User: How does an antibody grip a surface made largely of small side chains and strand backbone, with a few leucines and charges among them? The target is a FeoA domain-containing protein from Actinomycetaceae.

Target: MTATEMPLARARAGSLVELTNLHMPTTLRMQELGLRAGAHAAVAARGAFGGVVLNVAGSRLAVDRHSAQLITVRTLGDAA

Starting antibody Fv: VH: QVQLVQSGAEVKKPGSSVKVSCKASGGTYDILLISWVRQAPGQGLEWMGWILVKKGLTNYAQKFQGRVIITADESSNTAYMELNSLKSEDTAVYYCAKFLRIRDPDSGRIILVPFDIWGQGTMVTVSS VL: DIVLTQTPLSLPVSLGDQASISCRSSQSLLDDDVKTYVHWYLQKPGQSPKLLIYKISNRFSGVPDRFSGSGSGTDFTLKISRVEAEDLGVYFCSQQRGLESITFGAGTKLELK

Modelled complex:
């Protein structure tokens, strides 16, 4: 993990991120949305237990805490 | 220095659509997000949505969801905004604008701030 | 939805006056940051808006130091210590909620008496 990479579970709401690696198998929904290394997403919201809601490919995708800990991202910037 | 140059004024009938272009030139490597913002005559500013120009990720303001389509052509450094089912209240100047991407001295994080560079605006008039 | 209320809507001044413009948010931003972030723009007659102040108090490049921003919670203020002719126009505050929405105030017209 480079100095700017982090688990998706730790990305701030309002972050624009690039996925760098997925250390878990993808669901069909993730595959349909093109959620893979190199994909871009915005973190629309965070749940109280570490899950996140992503804006990806024009859709909202809920990612549970466990999966969010196994996906690494690089931030391109956070909302101010 | 980045410039955003928009297409010319348009006169449209109710029920039609308009597509406004926004061409970026100069330091275009710095452009990550382009937004569209409109201003009815004598009125305030209204955000319509943004696009991540290289990857096509979009987010639309709720008011315009279903009527607005924002696209980008990376090869020509041009973003587009199409507004469908036009009504007279859509008469406005339409601006494209870019997010400022800057290091926040307080946190050290890179932050995205609306908006440091704006196009010149495109007047769209919707009348019978 | 966040509503930003600017007061006054019109602010008549003489050159050299101090000017103060208020922006009040209907909601505080309470995500992972406890701070609420407001940006300020100036739109001169016949021109596109220009960024003045970002994140409450940071002057954008080239903005004179007579402009200052302050505030917290739901209440934010832009001050101009000595109004000059090039400062006339309409001032907008703006608030962003993540990358999900951006809201503008209705504007405050700074104009000569």
């Amino acid at each position: 993990m480079t100095a700017t990479e982090m688990p998706l579970a730790r990305a701030r709401a309002g972050s624009l991120v690039e996925l760098t690696n997925l250390h878990m198998p993808t669901t069909l929904r993730m595959q349909e949305l093109g959620l893979r290394a190199g994909a871009h997403a915005a973190v629309a919201a965070r749940g109280a237990f570490g899950g996140v809601v992503l804006n990806v490919a024009g859709s909202r995708l809920a990612v549970d805490r466990h999966s969010a800990q196994l996906i690494t991202v690089r931030t391109l910037g956070d909302a101010a | 220095q980045v410039q955003l140059v928009q297409s010319g004024a348009e006169v449209k009938k109710p029920g039609s659509s308009v597509k406004v272009s926004c061409k970026a030139s100069g330091g275009t490597y710095d452009i990550l997000l382009i937004s569209w913002v409109r201003q009815a005559p004598g009125q305030g500013l209204e955000w319509m949505g943004w696009i991540l120009v290289k990857k096509g990720l979009t987010n639309y303001a709720q008011k315009f969801q279903g009527r607005v389509i924002i696209t980008a052509d990376e090869s020509s450094n041009t973003a587009y905004m199409e507004l469908n089912s036009l009504k007279s209240e859509d008469t406005a100047v339409y601006y494209c604008a870019k997010f400022l991407r800057i290091r926040d001295p307080d946190s050290g994080r890179i932050i995205l701030v609306p908006f440091d560079i704006w196009g010149q605006g495109t007047m769209v008039t919707v009348s019978s | 939805d966040i509503v930003l209320t600017q007061t006054p809507l019109s602010l008549p001044v003489s050159l050299g006056d101090q000017a103060s413009i208020s922006c009040r948010s209907s909601q505080s931003l309470l995500d992972d940051d406890v701070k609420t972030y407001v940006h300020w723009y100036l739109q001169k007659p016949g021109q596109s808006p220009k960024l003045l102040i970002y994140k409450i108090s940071n002057r954008f490049s080239g903005v004179p130091d007579r402009f200052s921003g302050s505030g917290s919670g739901t209440d934010f203020t832009l001050k101009i210590s000595r109004v000059e002719a090039e400062d006339l126009g309409v001032y907008f505050c703006s608030q962003q909620r993540g990358l999900e929405s951006i809201t503008f105030g209705a504007g405050t017209k700074l104009e000569l008496k």

Expert: Alanine and glycine offer little to bury, so a binder has to combine close packing with hydrogen bonds and salt bridges. Every structure and change in binding here is computed, not measured. Numbering is sequential along each chain, with antibody residues marked heavy or light. Each mutant is built on and compared with the baseline, the best design so far.

User: Does heavy Leu57Arg lose affinity for the target?

Expert: Yes, a large loss is predicted. In CDR-H2, this leucine rests on the target's Ala41, Asn55 and Val56. Arginine yields no reliable pose, so a long, charged side chain probably suits that mostly nonpolar patch poorly.

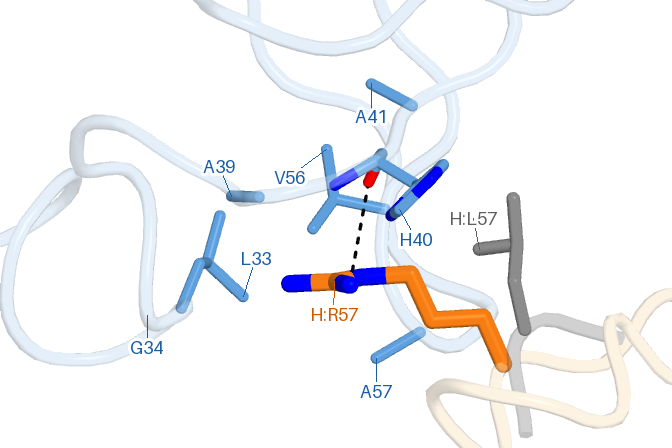
Heavy Leu57Arg near target Ala41 and Val56, with the old side chain gray, the new one orange and target residues blue. Throughout, dashed lines are the polar contacts of just the one model drawn; only those that persist from model to model count as bonds in the text.

User: Is light Glu100Tyr expected to keep, gain or lose binding?

Expert: It is likely to lose binding. The CDR-L3 glutamate touches the target's Ala44 and forms a salt bridge with Arg60. Tyrosine keeps only the Ala44 contact, suggesting that the charge matters.

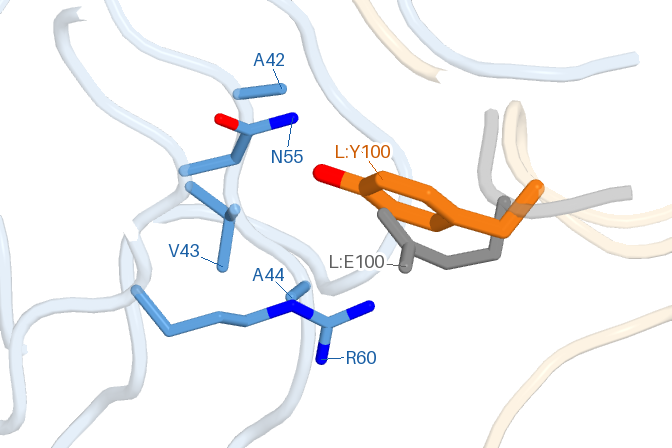
Light Glu100Tyr near target Ala44 and Arg60.

User: Is heavy Leu33Gly/Leu57Asp with light Leu99Val bad news?

Expert: Yes, predicted binding suffers badly, and no dependable pose emerges. Heavy Leu33 in CDR-H1 has no steady target contact, but heavy Leu57 does, and light Leu99 in CDR-L3 covers the target's Leu16 and Ala79. Any of the three substitutions could be responsible.

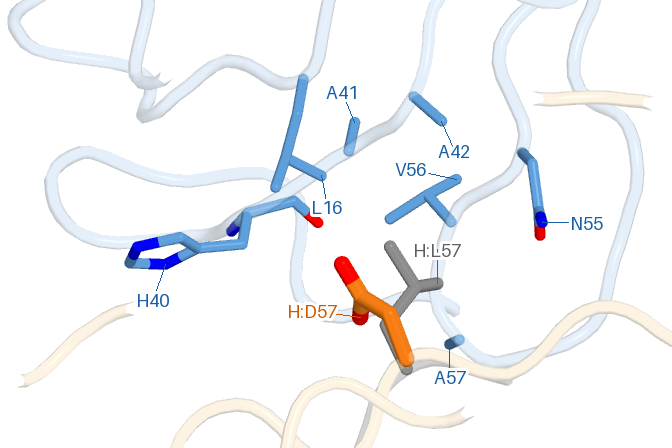
Heavy Leu57Asp, laid onto the baseline pose, near target Ala41, Asn55 and Val56.

User: Does heavy Leu112Arg cost affinity?

Expert: Yes, it is predicted to. This CDR-H3 leucine lies against the target's Leu16, Gly77 and Asp78, pairing backbone to backbone with Asp78. Arginine keeps Leu16 and bonds to the Leu76 backbone, but the pairing goes, the pose shifts and heavy Arg101 loses its own bond to Leu76. Disturbed strand pairing is a plausible cause.

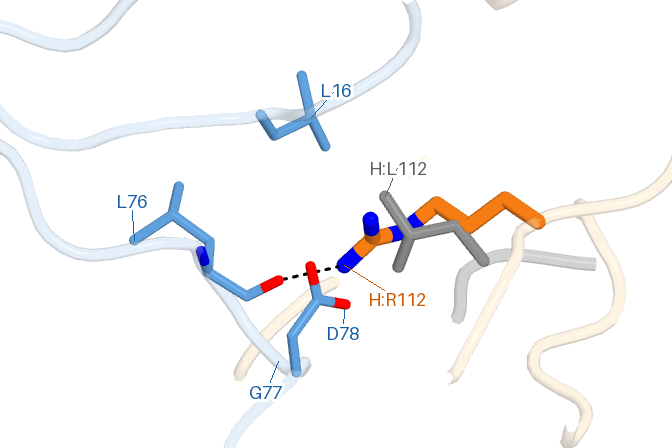
Heavy Leu112Arg near target Leu16, Leu76 and Asp78.

User: What is expected of heavy Leu57Phe/Leu112Val with light Asp32Gly?

Expert: It is likely to lose much of its binding, and its pose is uncertain. Light Asp32 in CDR-L1 has no steady contact, while both leucines do. Their replacements are still hydrophobic, so shape may matter, though the causes cannot be separated.

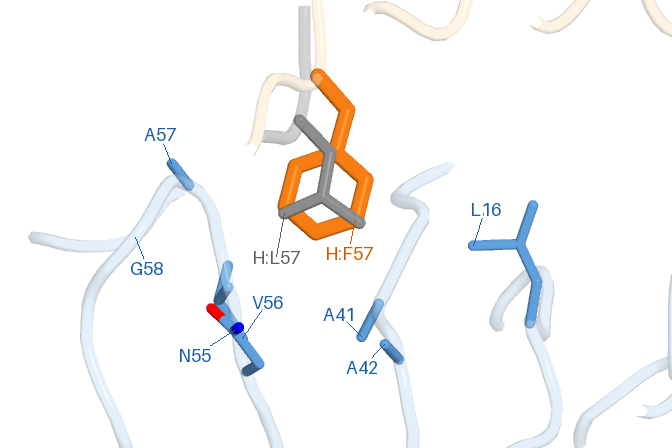
Heavy Leu57Phe near target Ala41, Asn55 and Val56.

User: Is heavy Leu32Met bad news for binding?

Expert: No, the prediction is neutral. Neither side chain at this CDR-H1 position steadily touches the target, and the baseline keeps leucine.

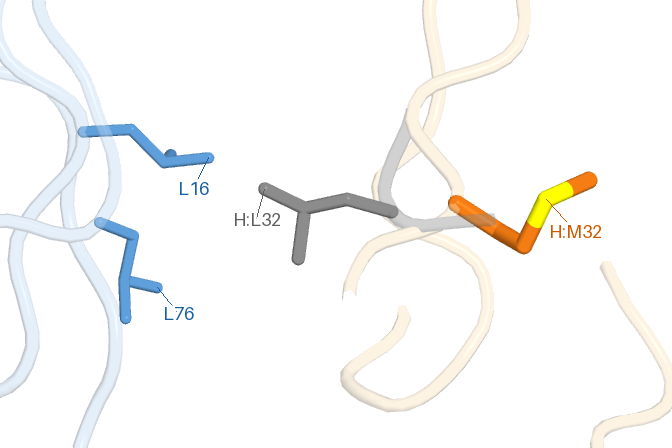
Heavy Leu32Met with target Leu16 and Leu76.

User: Does heavy Ile110Leu/Leu112His with light Gly98Leu lose affinity?

Expert: No, predicted affinity is preserved. Heavy Leu110 keeps isoleucine's contact with the target's Gly77 and its backbone bond to Asp78. Heavy His112 gives up Leu16 but retains the Asp78 pairing and adds bonds to the Leu76 and Ala80 backbones. In CDR-L3, light Leu98 packs against Ala13 and Gly14, where glycine only grazes the target. Gains and losses may cancel, and the baseline stands.

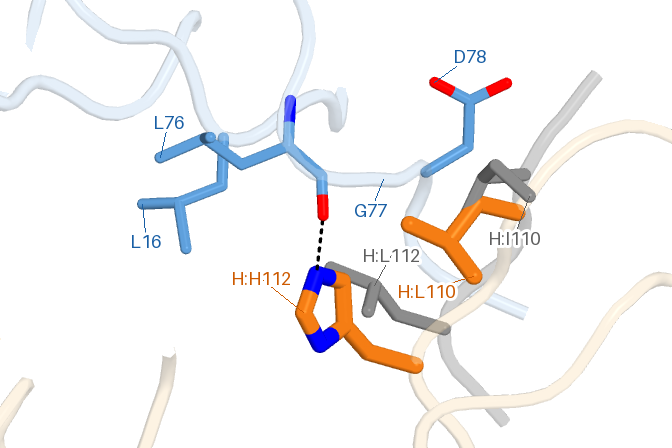
Heavy Leu112His and Ile110Leu near target Leu76, Gly77 and Asp78.

User: Should heavy Leu57Gln/Ile110Val with light Asp33Glu keep, gain or lose binding?

Expert: It is likely to lose. Heavy Gln57 bonds to the target's Asn55 backbone but leaves Ala41, and heavy Thr58 loses its bond to Asn55. The smaller heavy Val110 no longer reaches Gly77. Light Glu33 in CDR-L1 gains a salt bridge to Arg46, apparently too little to compensate.

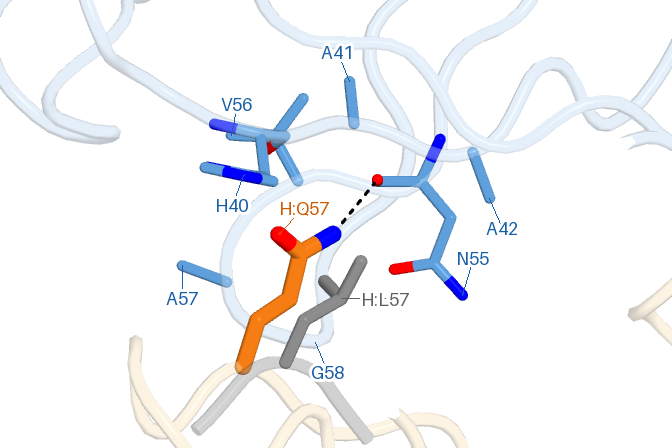
Heavy Leu57Gln near target Ala41, Asn55 and Val56.

User: Is heavy Leu57Val/Leu112Tyr with light Asp31Asn bad news?

Expert: Yes, predicted binding falls sharply. Heavy Val57 trades all of leucine's contacts for the target's His40, and heavy Leu52 slips off Leu16. Heavy Tyr112 keeps leucine's contacts and adds others, while light position 31 stays out of contact. That casts suspicion on the valine without isolating it.

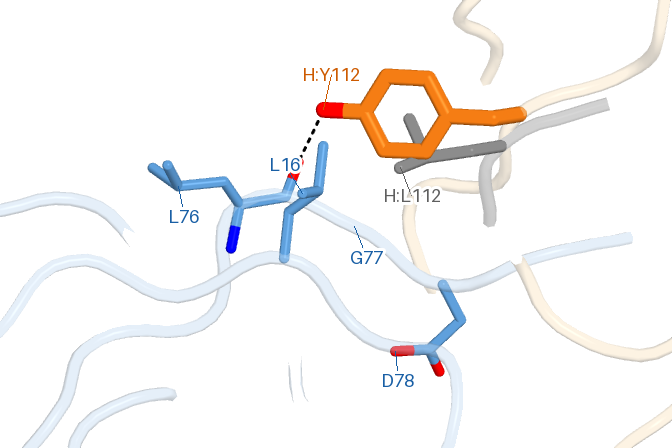
Heavy Leu112Tyr near target Leu16, Leu76 and Asp78.

User: Does heavy Leu32Tyr/Lys55Leu with light Tyr37Arg lose affinity?

Expert: Yes, heavily, in the prediction. In the baseline, heavy Lys55 of CDR-H2 leans on the target's His40, and light Tyr37 of CDR-L1 on Ala80. With no trustworthy pose for the mutant, the contacts cannot show which substitution hurts.

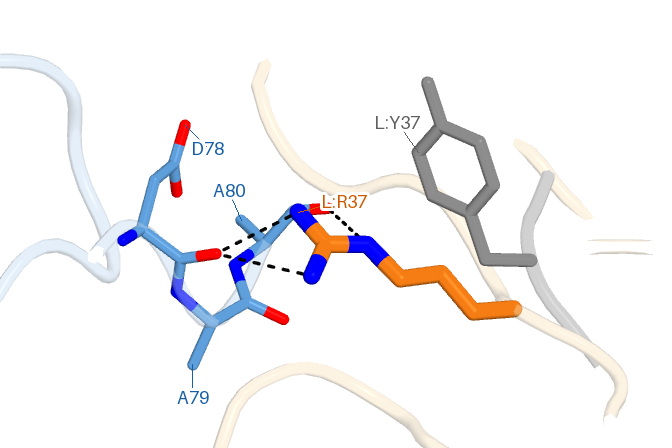
Light Tyr37Arg near target Ala79 and Ala80.

User: What is the outlook for heavy Arg101His/Arg109Tyr with light Glu100Arg?

Expert: A large loss is expected, with no settled pose. Heavy Arg101 and Arg109, both in CDR-H3, normally engage the target's Leu76 backbone and Asp78 side chain, respectively. Light Arg100 would also face Arg60 with a like charge. Together, these polar losses probably outweigh any relief from removing heavy Arg109's charge beside the target's Arg12.

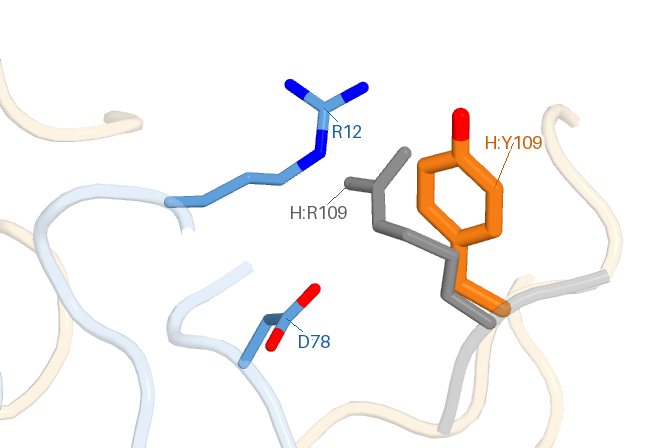
Heavy Arg109Tyr, laid onto the baseline pose, near target Arg12 and Asp78.

User: Is light Tyr37Ile/Leu99Ile/Glu100Phe bad news?

Expert: Yes, modelled binding suffers. Light Ile37 still touches the target's Ala80, while light Ile99 exchanges Ala79 for a backbone bond to Gly14. Light Phe100 spreads over Gly14 and Ala42 through Ala44 but lacks the Arg60 salt bridge, and heavy Trp50 leaves Ala42. Wider packing does not seem to repay these losses.

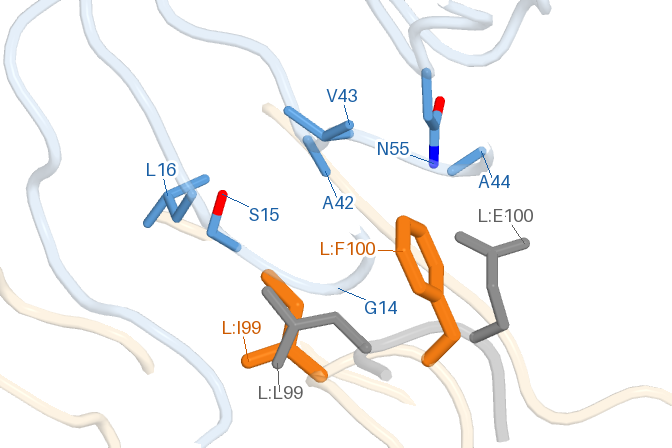
Light Glu100Phe and Leu99Ile near target Gly14, Leu16, Ala42 and Ala44.

User: Does heavy Arg109Glu/Leu112Gln with light Tyr37Lys lose affinity?

Expert: Yes, the predicted loss is large, and no pose is convincing. Heavy Glu109 might attract the target's Arg12, but it could repel Asp78. The other substitutions bring polar groups to the packing at Leu16 and Ala80, so blame is unclear.

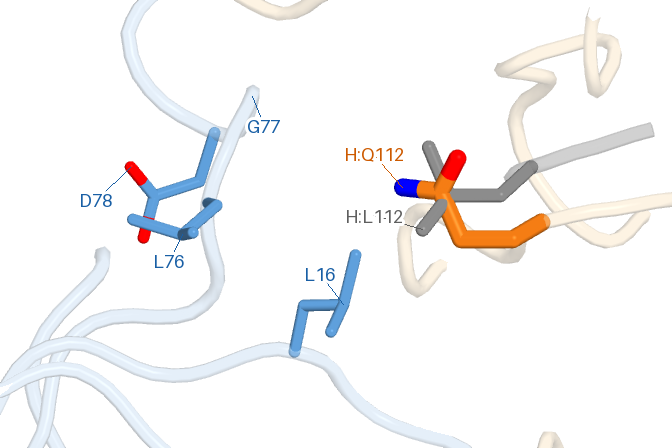
Heavy Leu112Gln near target Leu16, Gly77 and Asp78.

User: Is light Leu99Ile alone expected to keep, gain or lose binding?

Expert: It is likely to lose. Isoleucine gains the backbone bond to the target's Gly14 but leaves Leu16 and Ala79. CDR-H2 also loses contacts with Ala42 and Asn55, though heavy Asn59 picks up a bond to the latter. Branching nearer the backbone seems to fit less well here.

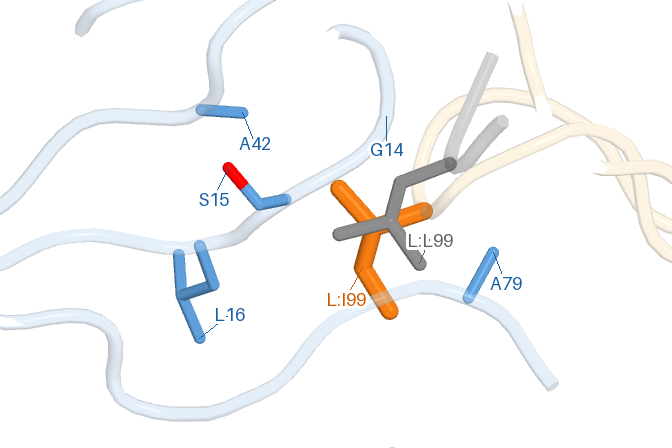
Light Leu99Ile near target Gly14, Leu16 and Ala79.

User: Is heavy Ile110Ser/Ile111Thr/Leu112Phe bad news?

Expert: Yes, predicted binding drops steeply. Heavy Ser110 keeps its backbone bond to the target's Asp78 but loses Gly77, and heavy Thr111, like isoleucine, touches Ala80. Heavy Phe112 adds Leu76 but no longer pairs with Asp78. Thinner packing and weaker pairing may both contribute.

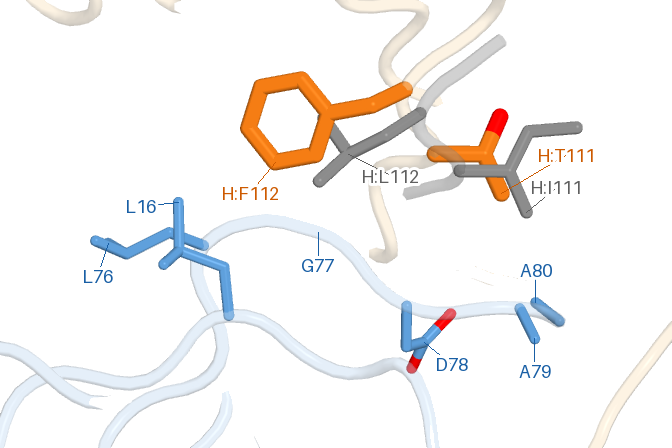
Heavy Leu112Phe and Ile111Thr near target Gly77, Asp78 and Ala80.

User: Does light Tyr37Met lose affinity?

Expert: No, it is predicted to gain, and becomes the baseline. Methionine packs against the target's Ala80 as tyrosine does, and light Val34 now reaches Ala45. Flexibility may help CDR-L1 settle, but the contacts explain little.

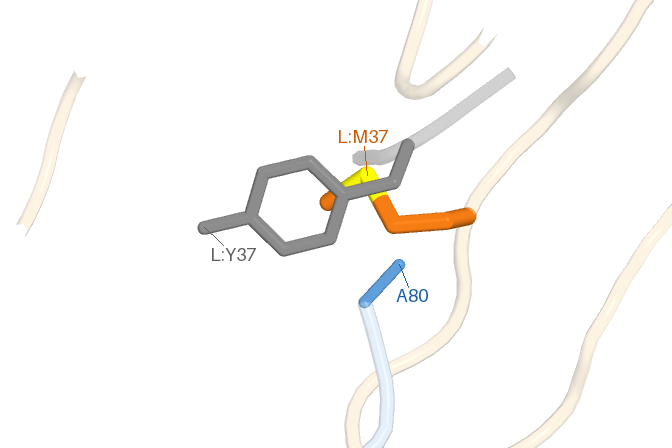
Light Tyr37Met near target Ala80.

User: What is expected of light Asp32Ser/Met37Tyr/Phe60Ala?

Expert: It is likely to gain binding, and all three substitutions carry forward. The restored tyrosine packs against the target's Ala80 and now bonds to its backbone. Light His39 reaches Ala80 and light Gln96 reaches Ala79 and Ala80, while the Ala45 contact goes. Neither light position 32 nor position 60, in CDR-L2, steadily touches the target before or after, so any effect is presumably indirect.

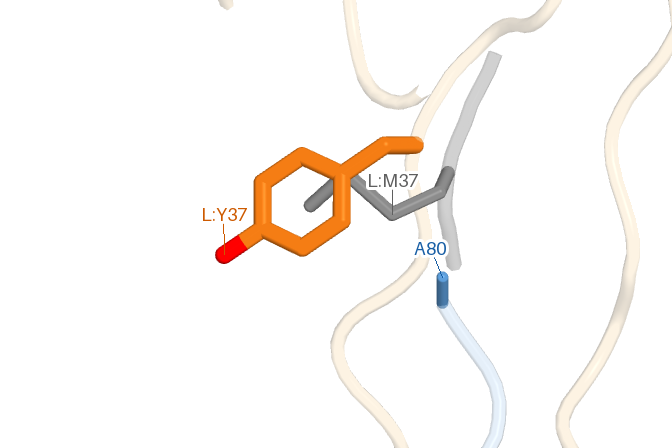
Light Met37Tyr near target Ala80.

User: Which design comes out best overall?

Expert: That last mutant, which has a confidently modelled interface and far better predicted binding than the start. It differs from the start only by light Asp32Ser/Phe60Ala, and neither substitution is tested alone.

Final Fv: VH: QVQLVQSGAEVKKPGSSVKVSCKASGGTYDILLISWVRQAPGQGLEWMGWILVKKGLTNYAQKFQGRVIITADESSNTAYMELNSLKSEDTAVYYCAKFLRIRDPDSGRIILVPFDIWGQGTMVTVSS VL: DIVLTQTPLSLPVSLGDQASISCRSSQSLLDSDVKTYVHWYLQKPGQSPKLLIYKISNRASGVPDRFSGSGSGTDFTLKISRVEAEDLGVYFCSQQRGLESITFGAGTKLELK

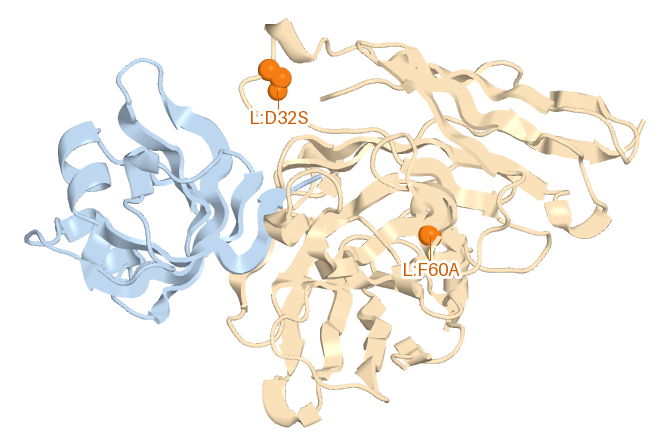
The final complex, with the target pale blue, the binder pale orange and side chains that differ from the start as orange spheres.

User: So what does this target want from a binder?

Expert: The predictions favor a CDR-H3 whose backbone pairs with the target's Asp78 and Ala80, with sizeable nonpolar side chains at heavy 110 to 112. Histidine at heavy 112 is tolerated in one combination. They favor leucine at heavy 57, against Ala41 and Val56, and at light 99, against Leu16 and Ala79. Light 37 suits tyrosine or methionine beside Ala80, depending on the rest of the chain.

The favored polar anchors are light Glu100 with the target's Arg60 and, on less direct evidence, heavy Arg109 with Asp78 and heavy Arg101 with the Leu76 backbone. The predictions argue against arginine at heavy 57 or 112, isoleucine at light 99, and trading light Glu100's charge for an aromatic ring.